# A nanobody interface with a Streptomyces DUF3710 protein

The starting design is a nanobody that lies across the strands of a DUF3710 domain-containing protein from Streptomyces, using all three complementarity-determining regions (CDRs) and part of its framework. All structures and binding effects described here are computed predictions, not experimental findings.

Target sequence: MVSLVDLGGLLVPTGPGVKMELMTSRDGSLAAVTVIRGRTAIQLQAFRVLPDTSWATVREQLARSIRRHGGSVEERVGRAGAELQAVVRIQGPPGKDRQTVRVLGSDGPGRLLRGFVTGVGAAPDSEEEWPYDTFQGTVVRTSSAPRRTDTLIVLRPPQQGA

Starting nanobody: QVQLVESGGGSVQAGGSLRLSCAASGYTGSISNMAWFRQAPGKGDERVAVIDIKYGTTNYADSVKGRFTISQDNAKNTVYLQMNSLKPEDTALYYCASVEVDPEDGPLFNWGQGTQVTVSS

Co-folded model of the target and the binder:
């Protein structure tokens, strides 16, 4: 049995040595959660999506964006299905101007879960399984109300005594 | 584009204190979090402390909890790391990072150049 933290729109696995950081967008809403264990992190976001939006379409758009901005990206099949293995260009001094990331995605009914793995677990040859365990154990909680556009699922802080 | 400049590093004996600063300049309005990382010789990066810029909430590595405090001065676009009860194992290059959350592109990191902290026995 795995313990889950209730963040409203996401139920996220936790355990010993796991820390979570809620990520605030510019408008003050909680847009993501970063789950941290050791020197590896996975940032989770979920979206309500229109029928034509899938992990395949989002993955393709993200790969194009990474290449356009000077990064490199490889599509591969991992434990959670198709994923991106990438090196993105970022602002920083020599040795800190690139970041290795692995991007996971999962389609559900009217929803998409996306995870960005960073740190030592993002290395192409990493054997760390916990980011996949966390990603695959995350439950997206959203309404089925009709939408005109794809929408980020906003999170909330965990409830006391939940 | 965000630029980050750290200061306040130096040498100190075990048990001593230091205060690091990280000044952010450029386009800072989209920053979600600022963080301090450290890299000891021959080791990977360790996430030490994180602060959410808008709400001021913080998170710490277990190795520094109770000894280190991250704080901010939004009027100066600056975050600080107060390091108390320093130990030799705290010796590292400390650098700050800013994180933006973009629903389309994911997390965007910016890194400073770092400031050395050396703690002698």
């Amino acid at each position: 049995m795995v313990s889950l933290v209730d963040l409203g729109g996401l139920l996220v696995p936790t355990g010993p040595g796991v820390k979570m950081e809620l990520m605030t967008s510019r408008d003050g809403s909680l847009a993501a959660v970063t789950v941290i264990r050791g020197r590896t992190a996975i940032q989770l976001q979920a979206f309500r999506v229109l029928p034509d939006t899938s992990w395949a379409t989002v993955r393709e758009q993200l790969a194009r964006s990474i290449r356009r901005h000077g990064g490199s990206v490889e599509e591969r099949v991992g434990r959670a299905g198709a994923e991106l293995q990438a090196v993105v260009r970022i602002q920083g001094p020599p040795g800190k101007d690139r970041q290795t990331v692995r991007v996971l995605g999962s389609d559900g009914p009217g929803r998409l879960l996306r995870g960005f793995v960073t740190g030592v677990g993002a290395a192409p040859d990493s054997e760390e399984e916990w980011p996949y365990d966390t990603f695959q154990g995350t439950v997206v909680r959203t309404s089925s109300a009709p939408r005109r556009t794809d929408t980020l699922i906003v999170l909330r802080p965990p409830q006391q005594g939940a | 584009q965000v630029q980050l400049v750290e200061s306040g590093g130096g040498s100190v004996q075990a048990g001593g204190s230091l205060r690091l600063s990280c000044a952010a300049s450029g386009y800072t309005g989209s920053i979600s979090n600022m963080a301090w990382f450290r890299q000891a010789p021959g080791k990977g990066d360790e996430r030490v402390a994180v602060i959410d810029i808008k709400y001021g909430t913080t998170n710490y590595a277990d190795s520094v909890k109770g000894r280190f405090t991250i704080s901010q001065d939004n009027a100066k676009n600056t975050v600080y790391l107060q390091m108390n009860s320093l130990k030799p194992e705290d010796t590292a290059l400390y650098y700050c990072a800013s994180v933006e959350v973009d629903p389309e592109d994911g997390p965007l990191f910016n890194w400073g150049q770092g400031t050395q902290v050396t703690v002698s026995s």

Numbering is sequential along each chain and follows no antibody scheme. CDR1 and CDR2 gather around the target strand from K19 to T24 and the loop that follows it. CDR3 reaches from target M23 across Q43, R114 and F116 to the helical residue S65. In the framework, D45, R47 and D62 form salt bridges with target K96, E21 and K19, respectively.

Each mutant is built from and compared with the parent, the best nanobody so far.

## CDR1 and its neighbouring loops

The first mutant combines G to Y at position 29, E to W at position 104 and F to L at position 109: by prediction, probably a far worse binder. In the parent, G29 of CDR1 grazes target R26, while in CDR3 the E104 backbone hydrogen-bonds to target R114 and F109 rests on target Q99. The mutant cannot be placed reliably, and the effect of adding two aromatic rings cannot be separated from that of removing another.

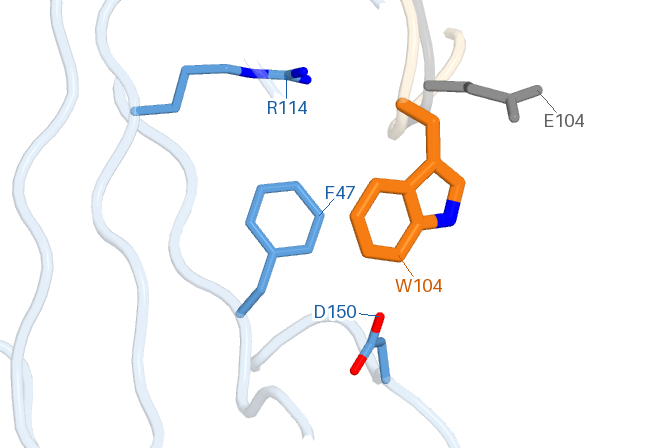
E to W at position 104, with the old side chain in gray, the new one in orange, and target F47, R114 and D150 in blue. These views use one predicted model apiece and draw its polar contacts as dashes; some don't hold up in repeat predictions, and the text doesn't count them.

The binder bearing D to Y at position 52 and K to R at position 54 is predicted to engage the target less tightly than the parent does. Both CDR2 positions originally meet target T24, D52 through a hydrogen bond and K54 through packing that extends to target G28. No dependable pose emerges, though tyrosine may be too bulky for the space aspartate occupies.

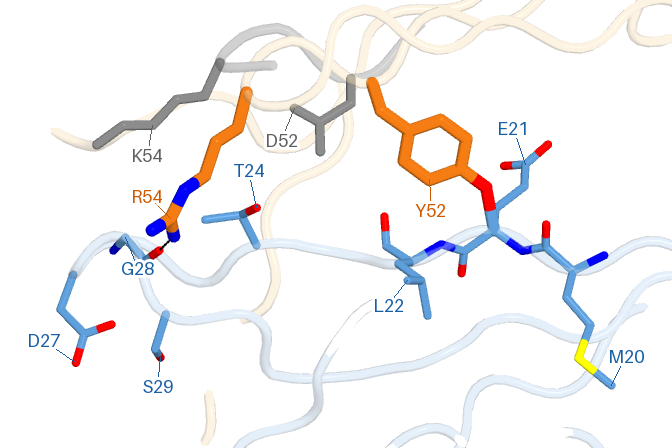
D to Y at position 52 and K to R at position 54, near target E21, L22, T24 and G28.

The mutant with S to R at position 32 and K to R at position 54 behaves in the model as a severely compromised binder. The small S32 of CDR1 hydrogen-bonds to the backbone of target T24. The new arrangement is uncertain, but arginine could crowd this close approach and bring positive charge near target R26.

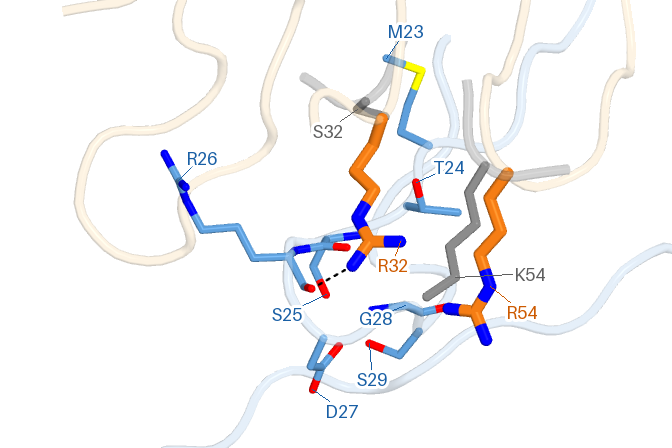
S to R at position 32 and K to R at position 54, along target M23 to S29.

Substituting N to F at position 33 is predicted to be strongly affinity-reducing. N33, in CDR1, lies against target M23. Although aromatic rings often pair well with methionine, this substitution alone leaves the complex without a trustworthy pose, suggesting that the site needs something more compact or polar.

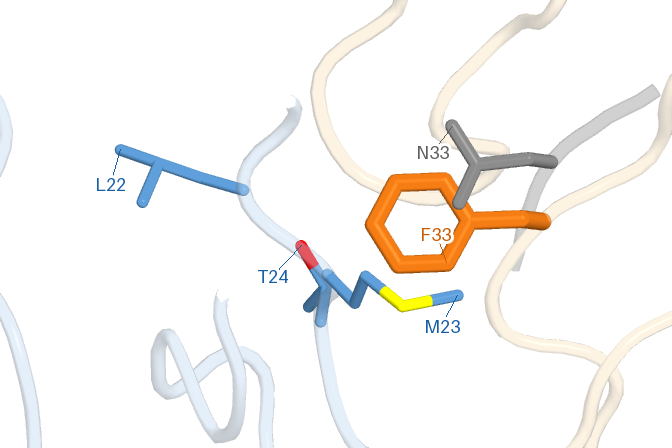
N to F at position 33, beside target L22, M23 and T24.

With G to D at position 29, modelled binding rises. Both residues only brush target R26, so direct contacts do not explain the gain, although a carboxylate could attract the arginine from a distance. This mutant becomes the parent.

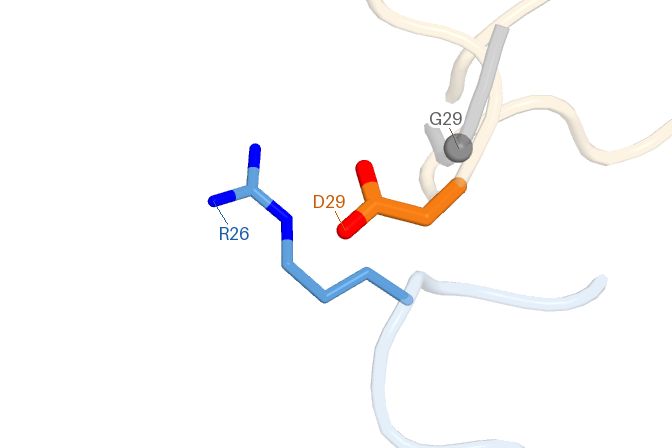
G to D at position 29, near target R26.

Next come D to S at position 29, N to A at position 33 and P to E at position 103: probably a worse binder, according to the model. S29 stays at the margin of target R26 but lacks the charge, and the shorter A33 scarcely reaches target M23. In CDR3, position 103 keeps its backbone hydrogen bond to target R114 while its packing moves from target F47 to L152. The CDR1 losses are a plausible cause, though neither is isolated.

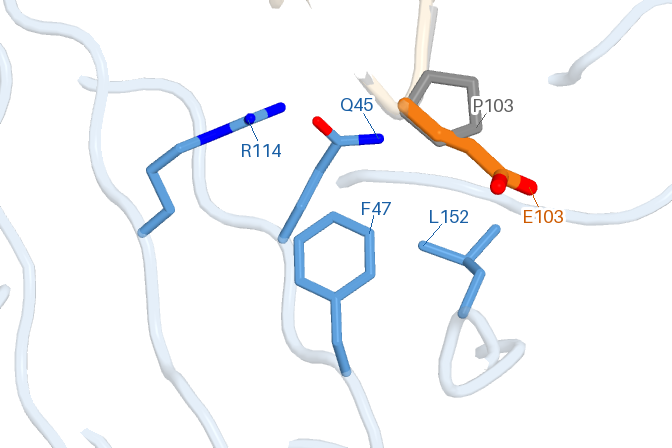
P to E at position 103, among target Q45, F47, R114 and L152.

## CDR2 and the strand around target L22

The binder bearing Y to L at position 55 is expected to hold the target far less tightly than the parent does. Y55 hydrogen-bonds to the backbone of target G28 and leans on target L30. A leucine side chain cannot make that bond, which may matter with the rest of CDR2 unchanged, but the mutant's placement is too uncertain to tell.

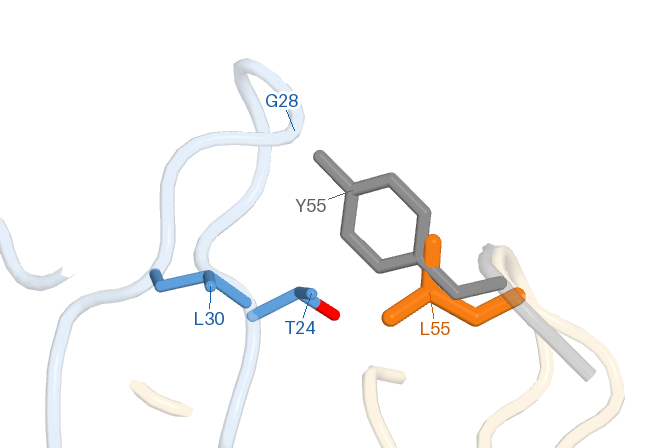
Y to L at position 55, beside target T24, G28 and L30.

A mutant carrying D to Y at position 29, S to Q at position 30 and Y to N at position 55 is modelled as a badly compromised binder. In the parent, S30 of CDR1 contacts target R26, with D29 close by. No reliable pose shows what replaces this arrangement. Losing the charge near target R26 and the ring against target L30 could both contribute.

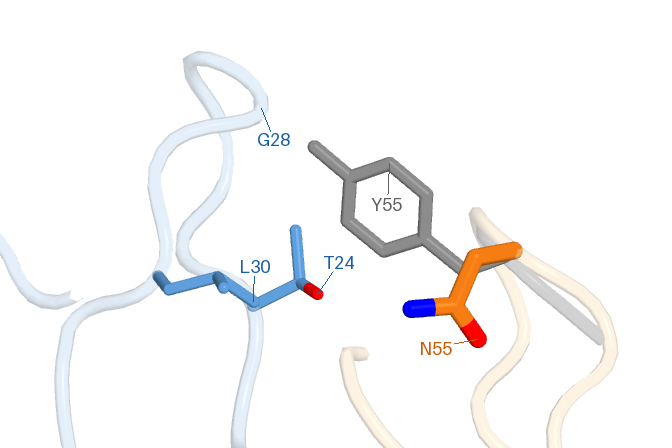
Y to N at position 55, overlaid on the parent's pose, with target T24, G28 and L30.

The prediction for D to L at position 52 is reduced affinity. Leucine exchanges the hydrogen bond to target T24 for packing against target L22 and T24. Binder S32 and N33 gain hydrogen bonds to that threonine, but K54 loses contact with it, and N59 of CDR2 loses its bond to the target M20 backbone. The added nonpolar contact apparently does not repay these losses.

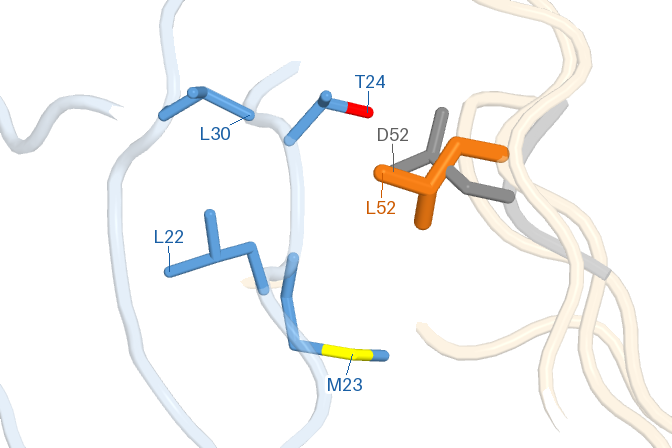
D to L at position 52, facing target L22, M23, T24 and L30.

With D to M at position 52, K to R at position 54 and Y to L at position 55, computed binding rises sharply. M52 gives up the hydrogen bond to target T24 and lies along target E21 and L22. R54 now hydrogen-bonds to target T24 and the S25 backbone, where lysine only packed. L55 sits against target L22 and L30, while binder P103 loses contact with target F47.

All three substitutions are carried forward. L55 is unfavourable alone and R54 appears in two losing pairs, so the residues seem to depend on one another. Arginine may take over the polar role of D52, freeing methionine and leucine to cover a hydrophobic patch.

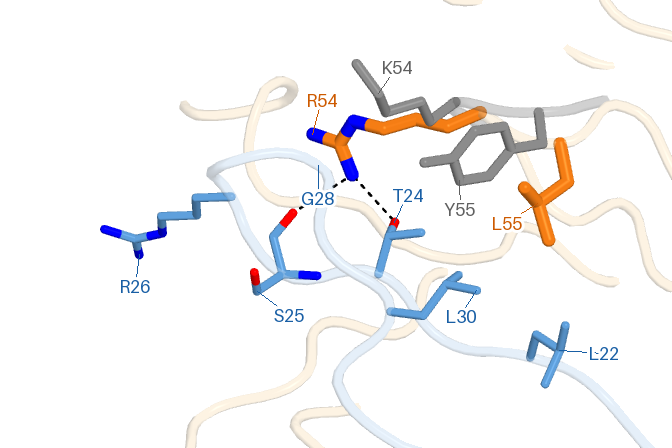
K to R at position 54 and Y to L at position 55, with target L22, T24, S25 and L30.

## CDR3 and the wider contact surface

The next mutant joins N to L at position 33, L to M at position 55 and P to N at position 107: by prediction, probably a much worse binder. In the parent, N33 meets target M23, L55 covers target L22 and L30, and P107 of CDR3 rests on target Q43 and F116. With all three loops altered and no credible pose, the cause remains unresolved.

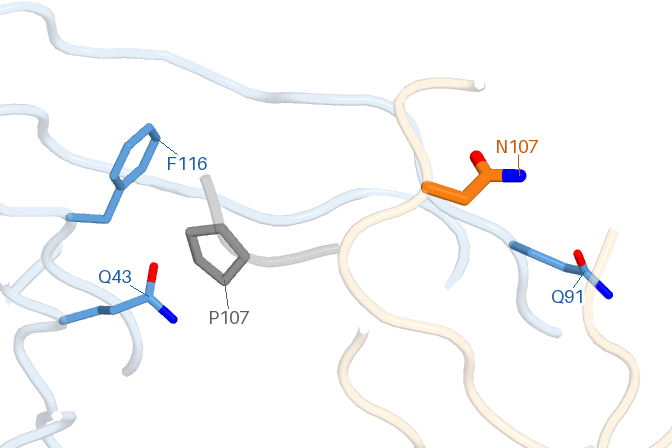
P to N at position 107, overlaid on the parent's pose, with target Q43, Q91 and F116.

The binder bearing R to K at position 54, N to Y at position 59 and P to L at position 107 is predicted to engage the target less tightly than the parent. K54 bonds to the target R26 backbone in place of T24 and S25. Y59 bonds to the backbone of target L22 instead of M20, and L107 keeps target F116 but loses Q43. Binder S32 also rearranges its bonds and stops packing on target M23 and T24, suggesting a less favourable seating along the strand.

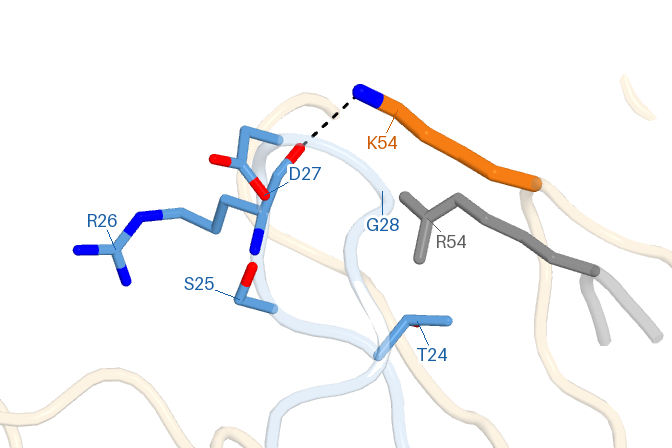
R to K at position 54, beside target T24 to G28.

The mutant with P to E at position 103 and N to T at position 110 behaves in the model as an improved binder. E103 retains the backbone hydrogen bond to target R114 and adds packing against target F47 and L152, plausibly through its methylene groups. T110, also in CDR3, settles against target Q91, which asparagine hardly reaches.

Elsewhere, D29 now packs against target R26, N33 bonds to target E21 and R54 adds a bond to the target T24 backbone, although S32 loses its packing there. Both substitutions pass into the parent, and neither can take sole credit.

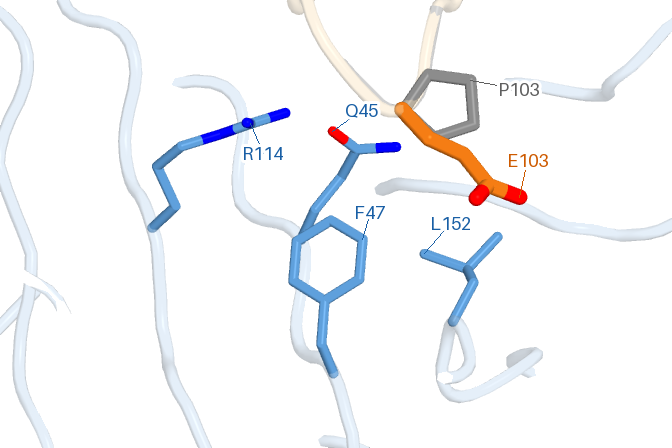
P to E at position 103, surrounded by target Q45, F47, R114 and L152.

Together, R to K at position 54, D to N at position 105 and F to Y at position 109 are predicted to be roughly affinity-neutral. K54 loses arginine's hydrogen bonds but packs against target T24 and G28. In CDR3, N105 preserves the bond to target S65, and Y109 keeps target Q99 while losing T118. Unless opposing effects cancel, neither arginine at 54 nor a charge at 105 is essential here. The parent is retained.

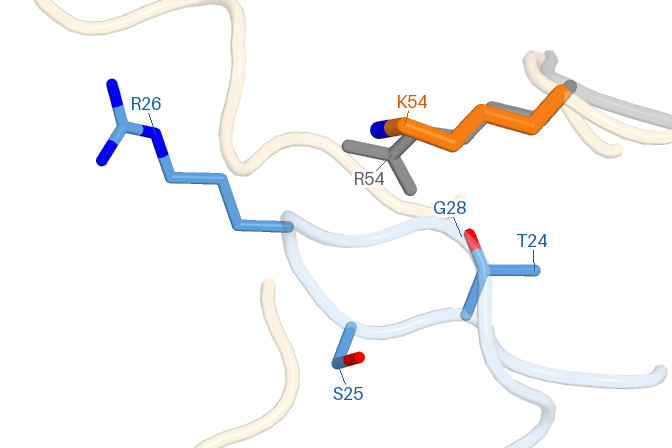
R to K at position 54, near target T24, S25, R26 and G28.

## The target helix and the strand around M23

With S to L at position 32, M to F at position 52 and D to Y at position 105, modelled binding drops steeply. Y105 spreads over target L62, S65 and I66 and hydrogen-bonds to target S65 and H69. However, L32 contacts target S25 instead of M23 and the T24 backbone, and F52 shifts from target L22 to M23. Binder N33 loses target E21 and M23, and framework R47 loses target I36. The disturbance along the strands appears to outweigh the added helix contact.

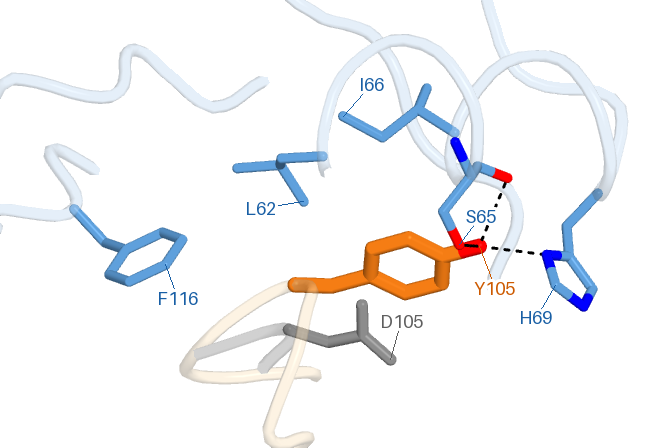
D to Y at position 105, with target L62, S65, I66 and H69.

Another mutant combines N to S at position 33, N to Y at position 59 and V to L at position 101: probably a far worse binder, the model indicates. L101 in CDR3 contacts target M23 as valine does, but S33 barely reaches that methionine and binder S32 loses it. Y59 lies on target E21, giving up target K19 and the M20 backbone bond. Framework contacts with target R39 and I36 also disappear. The decline fits a preference for asparagine at 33 and 59, without isolating either.

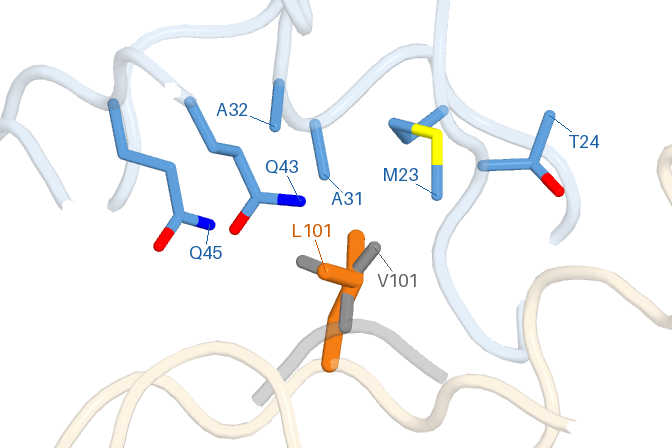
V to L at position 101, among target M23, A31, A32, Q43 and Q45.

The binder bearing R to H at position 54, N to Q at position 59 and G to E at position 106 is expected to bind less tightly than the parent. H54 packs against target T24 and G28 without arginine's hydrogen bonds, while Q59 preserves the bond to target M20. Where G106 of CDR3 only skims the target strands, E106 bonds to target S65 and H69 and touches target I66 and F116. Binder D102 gains backbone bonds to target Q45 and R114, but E103 loses target F47 and R114, and framework G44 loses target R39. Here too, new contacts may come at the expense of existing ones.

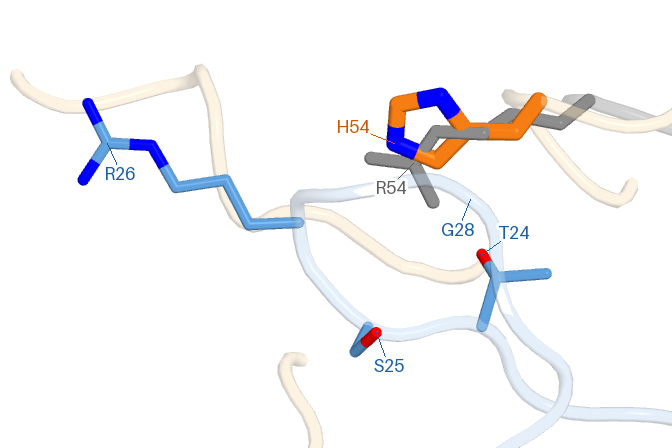
R to H at position 54, beside target T24, S25, R26 and G28.

## The interface as a whole

The best design carries G to D at position 29, D to M at position 52, K to R at position 54, Y to L at position 55, P to E at position 103 and N to T at position 110. Its interface is modelled with confidence, and it is predicted to bind far better than the starting nanobody.

Best design: QVQLVESGGGSVQAGGSLRLSCAASGYTDSISNMAWFRQAPGKGDERVAVIMIRLGTTNYADSVKGRFTISQDNAKNTVYLQMNSLKPEDTALYYCASVEVDEEDGPLFTWGQGTQVTVSS

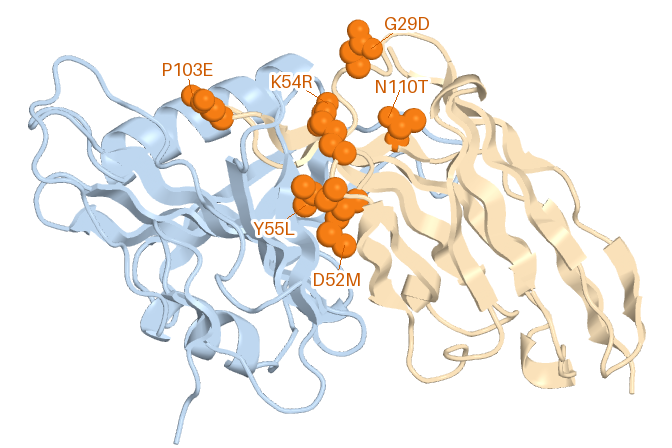
The whole complex, with the target in pale blue, the binder in pale orange and the side chains that differ from the start as orange spheres.

The predictions favour a binder that follows the target strand from K19 to T24 closely. In CDR2, this means flexible, nonpolar M52 and L55 over target L22, accompanied by a long basic residue at 54 beside target T24. CDR1 does best with an acid at 29 near target R26, a small hydrogen-bonding serine at 32 and asparagine at 33 against target M23. In CDR3, the favoured combination places E103 against target F47 and L152, P107 on target Q43 and F116, an aromatic ring at 109 on target Q99, and T110 on target Q91. The framework salt bridges and the bond from N59 to the target M20 backbone remain in place.

The predictions argue against phenylalanine at 33 and against introducing leucine alone at 52 or 55. Less directly, since the evidence comes from combined substitutions, they disfavour other replacements at 33, bulky residues at 32, aromatic rings at 52 or 59, and added helix contact that comes with a loss of contacts along the target strands.